User: How does this nanobody sit on its target, 5-dehydro-2-deoxygluconokinase from Enterobacterales?

Target: MMSTQNSLDVVTLGEAMAMFVAAQTGDLAEVESFTKRIAGAELNVAIGLARLGLNVGWVSRIGNDSFGRFTLQQLAKEGVNAQRVTVDGRYPTGFQLKSKNTDGTDPSVEYFRKGSAASHLSTADFDRDYFAGARTCT

Starting design: EVQLVESGGGLVQPGGSLRLSCTASGMISSLNFMGWYRQAPGNQRELAATIDSSGTAYYADSVKGRFTISRDKNTVYLQMNSLKPEDTAVYYCHLLDMRRYTFGGQYWGQGTQVTVSS

The two are predicted to dock like this:
């Protein structure tokens, strides 16, 4: 699926984070290995919609860092339009740690996103033409 | 194993209405999309409507304003109004489960024929 600015079905806005999912069960302080995934509630919806075949745009701020580059790589892989993602070199991309459960219960999550680039999203990041070109905004 | 059970197809005249339903059973993550793809003879399968687990609905242009998708937990309903001959197709219930451990994470119903003919 190829996305263009003039044919977007959905535009969504929110924070993307690098999510480190524990490879072992137990206290996160004791876990020695993690699998890195992309996270963010609105971003996960955008990725799902893109997988369903919709043309999806994503609006956010990311840091000038490896987590920011990871975010852009994942958006490109999934075919999500990232033309309105701002790289803000003043602040880092947020991240989180997620524990591993084997029984389907809710994992614990520790967030490291205070002062993140995405925490500085404001009305200035709202591009009227980008949102007006989409049929649904979330 | 996730299974999808569909119902509600049939034969209807142009301008008529049908309601499809689909129930998913099995282990399904909290982030998922349920809905319908449709396939007319000689065409590729296309998304008609889908609804995410928070209740937000998304429609193809060809059905927008005529079809309404809704859900109650793991049961999804498609109300099809003002039906046209070009809506004739097999409608497949579809689940996209965003769990990280499932390759693909997609499941399909057996399909329900909808025929719009005078």
């Amino acid at each position: 699926m190829m996305s263009t600015q003039n044919s977007l079905d959905v535009v969504t806005l929110g924070e993307a984070m690098a999510m480190f999912v524990a490879a072992q069960t137990g206290d996160l302080a004791e876990v020695e290995s993690f699998t890195k995934r992309i996270a963010g509630a609105e971003l996960n919806v955008a990725i799902g919609l893109a997988r369903l075949g919709l043309n999806v745009g994503w609006v956010s701020r990311i840091g000038n860092d490896s987590f920011g580059r990871f975010t852009l790589q994942q958006l490109a892989k999934e075919g999500v339009n990232a033309q309105r993602v701002t790289v803000d070199g003043r602040y880092p991309t947020g991240f989180q740690l997620k524990s591993k459960n084997t029984d389907g219960t809710d994992p614990s999550v520790e967030y490291f996103r205070k002062g993140s680039a995405a925490s500085h999203l404001s009305t200035a990041d709202f591009d009227r033409d980008y949102f007006a070109g989409a049929r649904t905004c979330t | 194993e996730v299974q999808l059970v569909e119902s509600g197809g049939g034969l209807v005249q142009p301008g008529g209405s049908l309601r499809l339903s689909c129930t998913a059973s099995g282990m399904i993550s909290s982030l998922n999309f349920m809905g319908w793809y449709r396939q007319a003879p000689g065409n590729q399968r296309e998304l008609a409507a889908t609804i995410d687990s928070s209740g937000t609905a998304y429609y193809a242009d060809s059905v927008k304003g005529r079809f309404t998708i809704s859900r109650d937990k793991n049961t999804v309903y498609l109300q099809m109004n003002s039906l046209k001959p070009e809506d004739t197709a097999v409608y497949y219930c579809h689940l996209l489960d965003m769990r990280r451990y499932t390759f693909g994470g997609q499941y399909w119903g057996q399909g329900t024929q909808v025929t719009v003919s005078s």

Expert: Both the structures and the verdicts on whether binding rises, falls or holds come from computation, not measurement. Numbering is sequential along each chain, rather than by an antibody scheme.

The binder covers a target helix. Its Phe33 lies against that helix's Val45, Gly48, Leu49 and Leu52, with binder residues Leu31, Thr50, Tyr58, Leu96 and Met98 around it. From the framework, Tyr37 hydrogen-bonds to the backbone of target Leu52, Leu47 meets target Leu54, and Asp61 forms a salt bridge with target Arg135. Binder Arg100 rests on target Val21, near the target's like-charged Arg37.

User: What happens in the first trial, with Thr50Ile and Tyr59Thr in CDR2?

Expert: Predicted binding is much weaker, so the starting design remains the incumbent. Thr50 contacts target Leu52, while Tyr59 only grazes target Arg135. Isoleucine might crowd the helix, but the variant has no reliable pose, and neither replacement can be singled out.

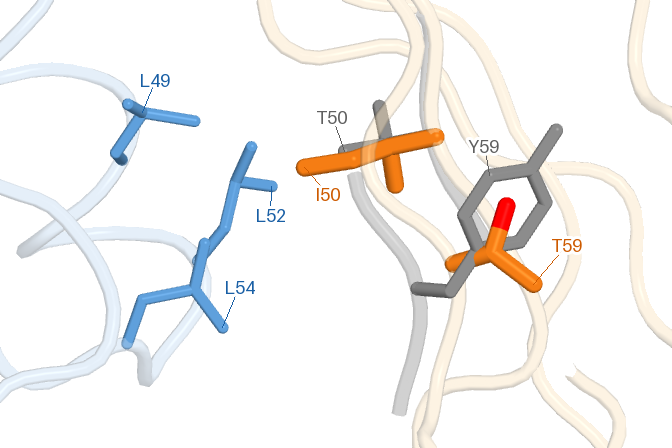
Thr50Ile and Tyr59Thr by target Leu49, Leu52 and Leu54, with old side chains gray, new ones orange and target residues blue. In every panel, a dashed line is a polar contact in that particular model; the text follows the consensus of the predictions, so the two can differ.

User: And Gly104Ser in CDR3?

Expert: Predicted affinity increases, and this becomes the incumbent. Glycine has no steady target contact, whereas serine touches and hydrogen-bonds to target Arg51. Binder Tyr101 also gains contact with target Arg37. A small hydroxyl plausibly gives Arg51 a partner without adding much bulk.

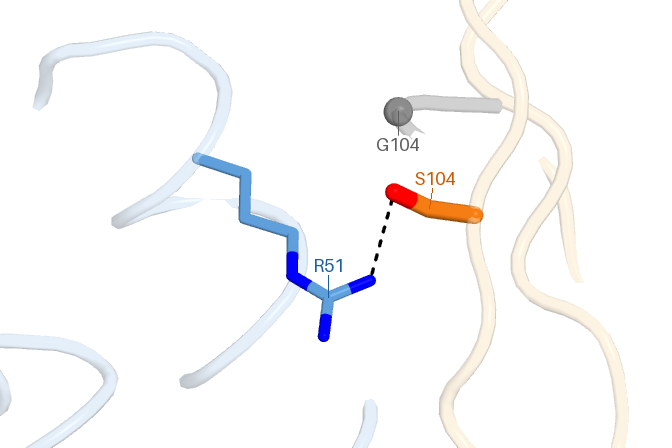
Gly104Ser by target Arg51, with the old binder overlaid on the new pose.

User: What about Phe33Leu in CDR1 with Ser104Glu?

Expert: The pair is predicted to weaken binding sharply and is dropped. It removes both the ring covering the target helix and the serine bonded to target Arg51. Glutamate could in principle pair with arginine, but no dependable pose emerges to show that.

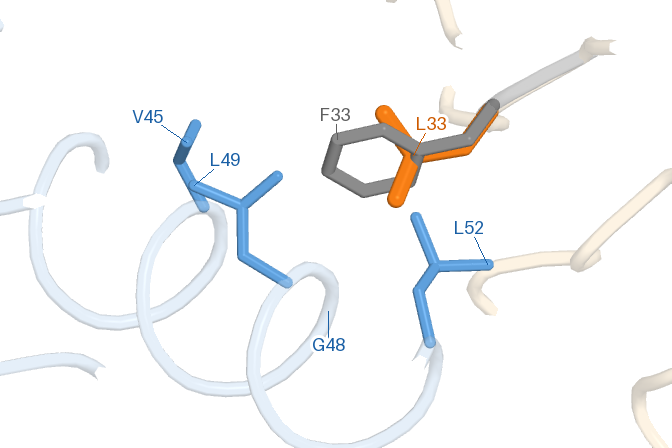
Phe33Leu overlaid on the earlier pose, by target Val45, Gly48, Leu49 and Leu52.

User: How do Asp52Asn in CDR2 and Tyr101Glu in CDR3 fare?

Expert: They come out far behind in the prediction, with no trustworthy placement. Binder Asp52 merely brushes target Val45, while Tyr101 lies against target Arg37 and bonds to it through the backbone. Losing the ring may cost more than an opposite charge offers, though Asp52Asn could contribute.

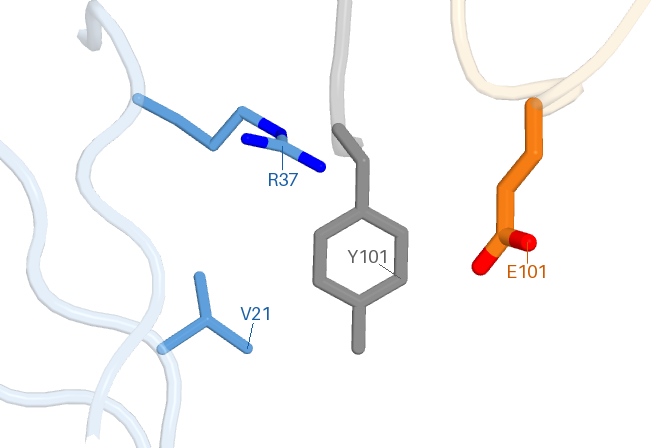
Tyr101Glu overlaid on the earlier pose, by target Val21 and Arg37.

User: Next, Thr56Asp in CDR2 and Phe103Ile in CDR3?

Expert: The modelled interface deteriorates badly, and the incumbent stays. Thr56 hardly reaches target Thr138, and Phe103 only skims target Arg51. Such light contacts do not explain why the variant's pose becomes uncertain.

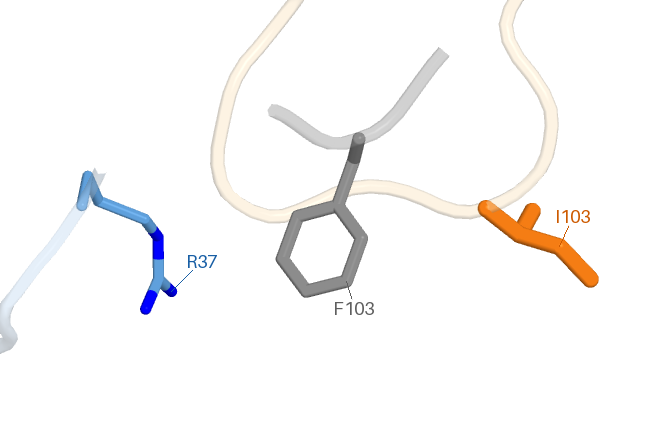
Phe103Ile overlaid on the earlier pose, by target Arg37.

User: What of Met98Tyr with Phe103Gln, both in CDR3?

Expert: Predicted affinity decreases steeply, so neither is kept. Met98 lies on target Ile47 and Gly48, and Phe103 is at the fringe of target Arg51. The pair trades nonpolar side chains for more polar ones, but without a credible pose their effects cannot be separated.

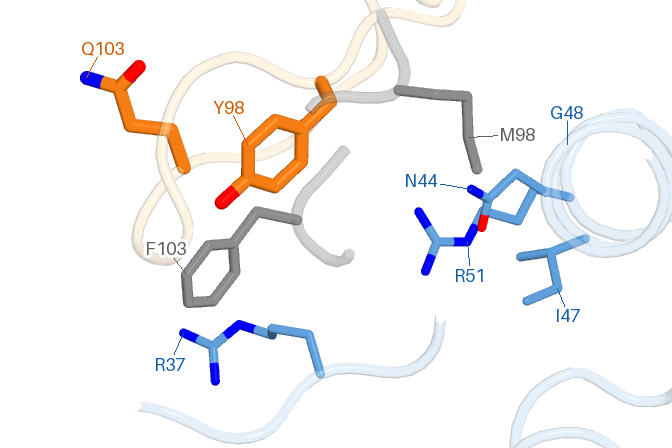
Met98Tyr and Phe103Gln overlaid on the earlier pose, by target Arg37, Asn44, Ile47, Gly48 and Arg51.

User: And Phe33Leu with Thr102Val in CDR3?

Expert: This trial falls far behind in the prediction, and its pose is unresolved. Thr102 scarcely meets target Arg51, so suspicion falls on Phe33Leu, now shared by two losing variants. Leucine may cover the helix less fully than a flat ring, although it is never tested alone.

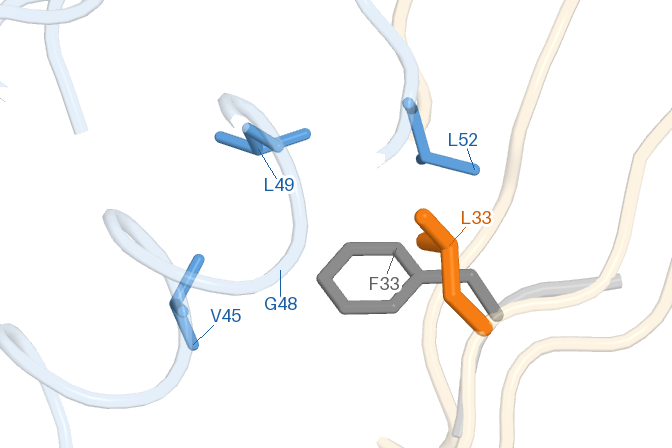
Phe33Leu overlaid on the earlier pose, by target Val45, Gly48, Leu49 and Leu52.

User: What do Met98Phe and Thr102Asn do?

Expert: They are predicted to weaken binding greatly, leaving the incumbent in place. A rigid ring may not reproduce flexible methionine's fit on target Ile47 and Gly48. With the marginal Thr102 also changed and no firm pose, that remains conjecture.

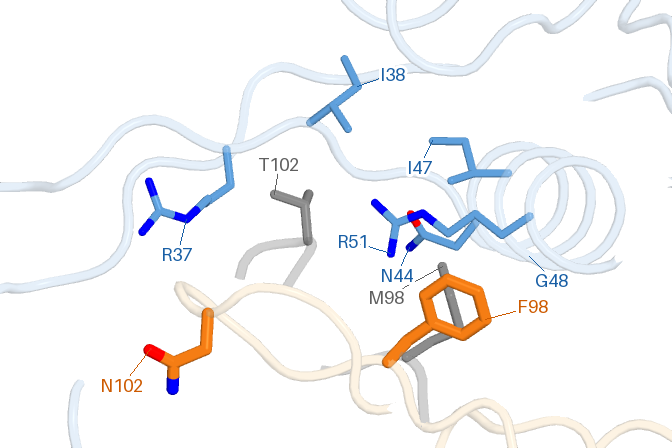
Met98Phe and Thr102Asn overlaid on the earlier pose, by target Arg37, Ile38, Asn44, Ile47, Gly48 and Arg51.

User: And Met98Tyr with Thr102Glu?

Expert: The modelled interface improves, and both join Ser104 in the incumbent. Tyr98 contacts target Asn44 instead of Ile47 and Gly48, while Glu102 has no steady partner. Binder Phe103 now meets target Asn44 and Ile47, and Tyr101 reaches target Lys98. Binder Leu31 loses target Asn44, and Arg100 no longer sits near the target's like-charged Lys98.

The loop appears to resettle, with Phe103 taking over some of methionine's role. That could explain why Met98Tyr fares differently alongside Phe103Gln, but neither replacement here earns the credit alone.

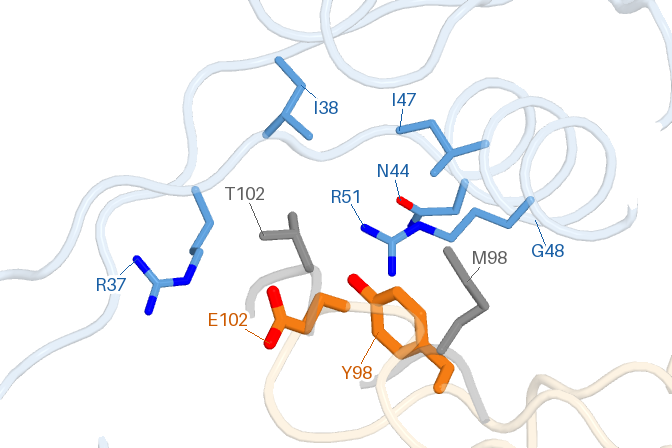
Met98Tyr and Thr102Glu by target Arg37, Ile38, Asn44, Ile47, Gly48 and Arg51.

User: What follows from Phe33Thr and Tyr98Gly?

Expert: Predicted binding is far weaker, and the pair is discarded. Phe33's ring leaves the target helix, and Tyr98's leaves target Asn44. The small substitutes probably cannot fill that space, and no convincing pose results.

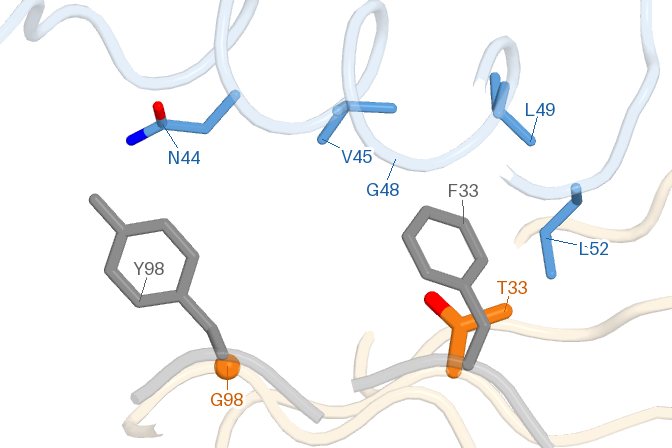
Phe33Thr and Tyr98Gly overlaid on the earlier pose, by target Asn44, Val45, Gly48, Leu49 and Leu52.

User: How about Tyr58Phe in CDR2 with Tyr98Phe?

Expert: Predicted affinity drops heavily, and the placement is unreliable. Tyr58 spans target Val10, Leu49, Leu54, Thr136 and Thr138, while Tyr98 meets target Asn44. Only the hydroxyls are removed, so at least one seems to matter, though no hydrogen bond to the target explains why.

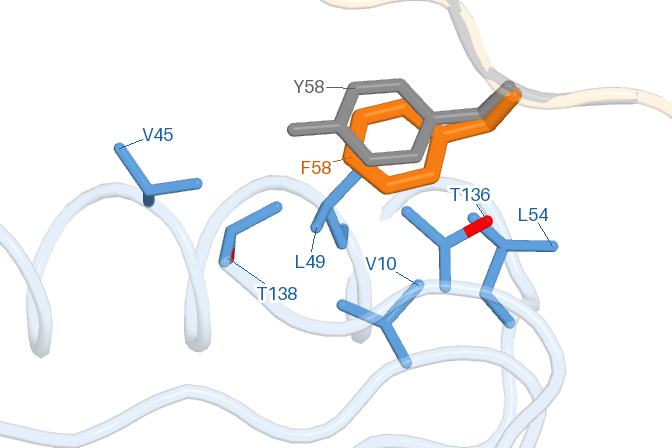
Tyr58Phe overlaid on the earlier pose, by target Val10, Val45, Leu49, Leu54, Thr136 and Thr138.

User: And Phe33Pro with Tyr101Ile?

Expert: The modelled interface deteriorates severely, without a settled pose. Besides Phe33's cover of the helix, this sacrifices Tyr101's ring against target Met19, Val21, Arg37 and Lys98. Proline may also distort CDR1, so there are several possible causes.

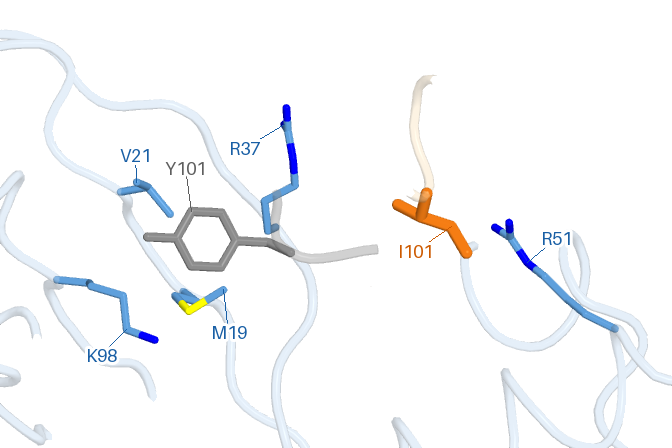
Tyr101Ile overlaid on the earlier pose, by target Met19, Val21, Arg37, Arg51 and Lys98.

User: What about Leu96His and Phe103Trp in CDR3?

Expert: They trail the incumbent by a wide margin in the prediction. Leu96 rests on target Gly48 and Leu52. Phe103 lies along target Asn44, Ile47, Gly48 and Arg51, with a backbone hydrogen bond to Arg51. Histidine adds polarity and tryptophan adds bulk, either of which might account for the uncertain pose.

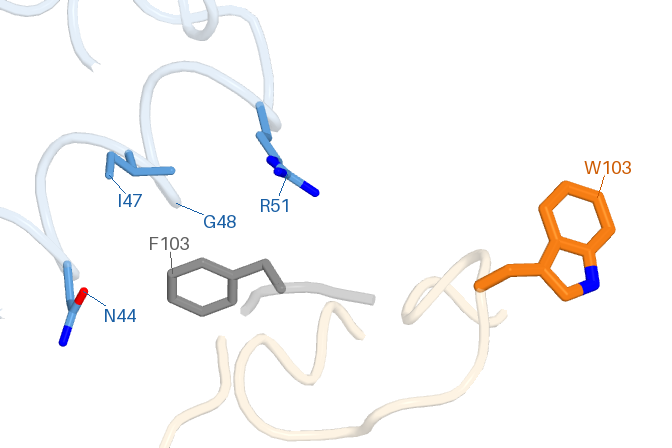
Phe103Trp overlaid on the earlier pose, by target Asn44, Ile47, Gly48 and Arg51.

User: And Leu96Arg alone?

Expert: It is predicted to weaken binding drastically and is not kept. No reliable pose survives this single replacement. The likely reason is that a charged side chain suits the nonpolar patch at target Gly48 and Leu52 poorly, and nearby target Arg51 may repel it too.

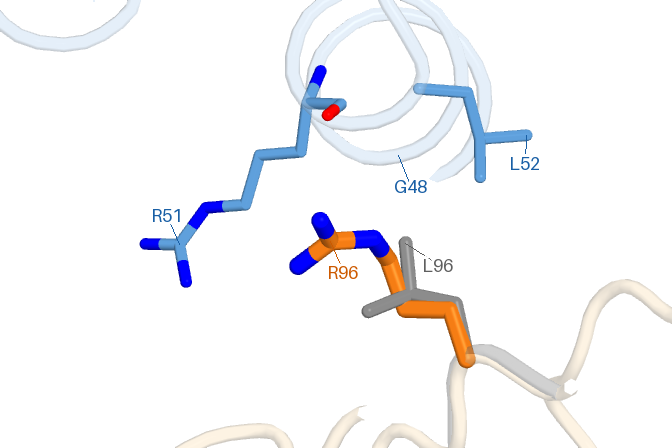
Leu96Arg overlaid on the earlier pose, by target Gly48, Arg51 and Leu52.

User: What happens with Thr56His and Leu96Asp?

Expert: Predicted binding is much weaker, again without a dependable pose. Thr56 only brushes target Thr138, making Leu96Asp the likelier cause. Histidine, arginine and aspartate all appear in losing variants, suggesting that this position needs leucine's nonpolar fit.

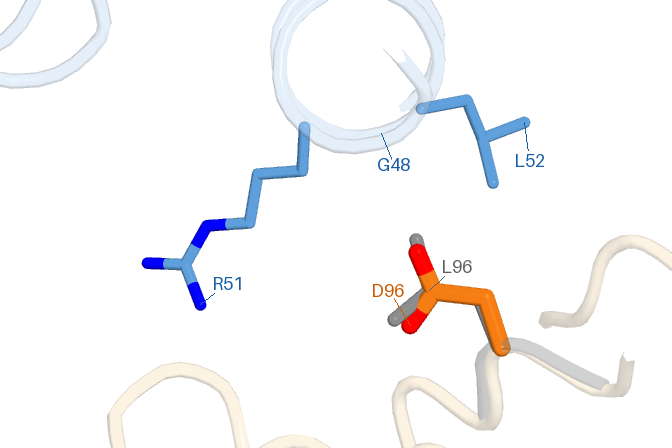
Leu96Asp overlaid on the earlier pose, by target Gly48, Arg51 and Leu52.

User: And Tyr101Gln alone?

Expert: Predicted affinity decreases sharply, so tyrosine stays. Its broad ring can lie against both the nonpolar Met19 and Val21 and the long Arg37 and Lys98 side chains of the target. Glutamine yields no convincing pose, presumably for lack of that surface, which glutamate and isoleucine also lack.

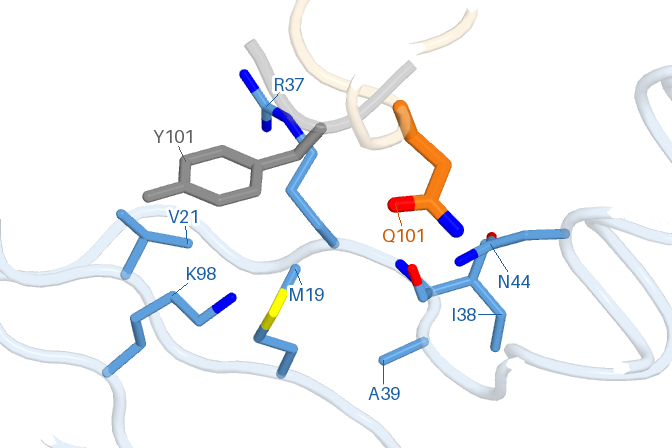
Tyr101Gln overlaid on the earlier pose, by target Met19, Val21, Arg37, Ile38, Ala39, Asn44 and Lys98.

User: What do Arg100Thr and Gln106Glu in CDR3 do?

Expert: They come out ahead in the prediction and enter the incumbent. Thr100 just grazes target Arg37, as arginine does, and neither Gln106 nor Glu106 has a steady contact. Binder Phe103 loses its packing against target Arg51. These contacts do not explain the gain, though a more negative loop may suit the target's Arg37, Arg51 and Lys98.

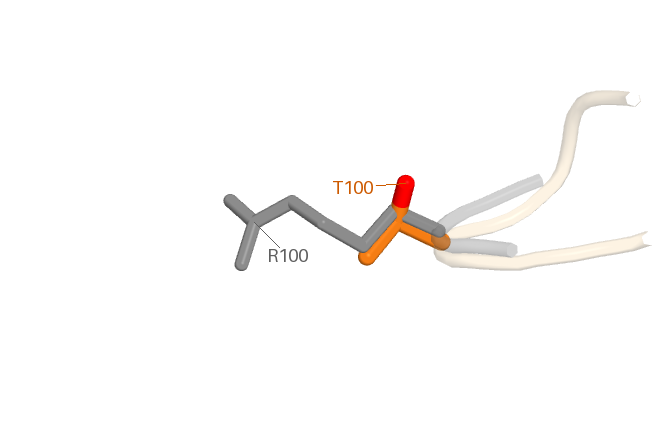
Arg100Thr, with no target residue close enough to be drawn.

User: Which design is best overall?

Expert: That last incumbent, carrying Met98Tyr, Arg100Thr, Thr102Glu, Gly104Ser and Gln106Glu, all in CDR3. Its predicted binding is far stronger than the starting design's, and its interface is modelled with confidence.

Final design: EVQLVESGGGLVQPGGSLRLSCTASGMISSLNFMGWYRQAPGNQRELAATIDSSGTAYYADSVKGRFTISRDKNTVYLQMNSLKPEDTAVYYCHLLDYRTYEFSGEYWGQGTQVTVSS

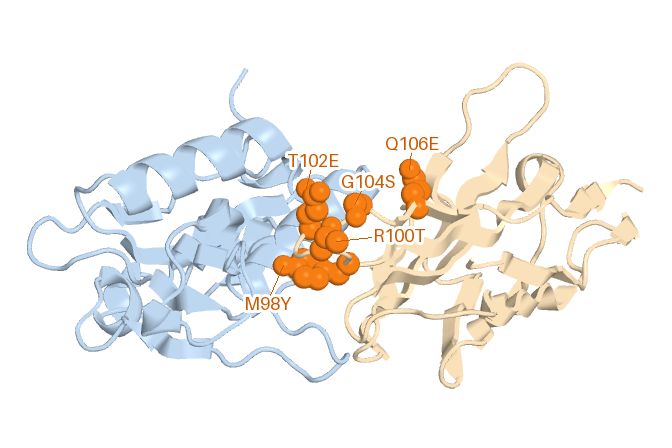
The final complex, target pale blue and binder pale orange, with side chains that differ from the start as orange spheres.

User: What does this target want from a binder?

Expert: The predictions favor nonpolar cover for the target helix, from binder Phe33, Leu96 and Phe103, with Leu31 and Tyr98 at target Asn44. They favor tyrosine at binder position 58, by target Val10 and Leu49, and at 101, by target Met19, Val21, Arg37 and Lys98. Binder Tyr37, Leu47, Thr50 and Asp61 keep their starting partners, including Asp61's salt bridge.

Around those positions, the predictions favor a less positive CDR3 and serine at 104, although its bond to target Arg51 is not a steady feature of the final model. The clearest things to avoid are charge at binder position 96 and loss of the ring at 101. Shrinking Phe33, replacing Phe103 and removing the hydroxyls from Tyr58 and Tyr98 also look unfavorable, on evidence from paired replacements only.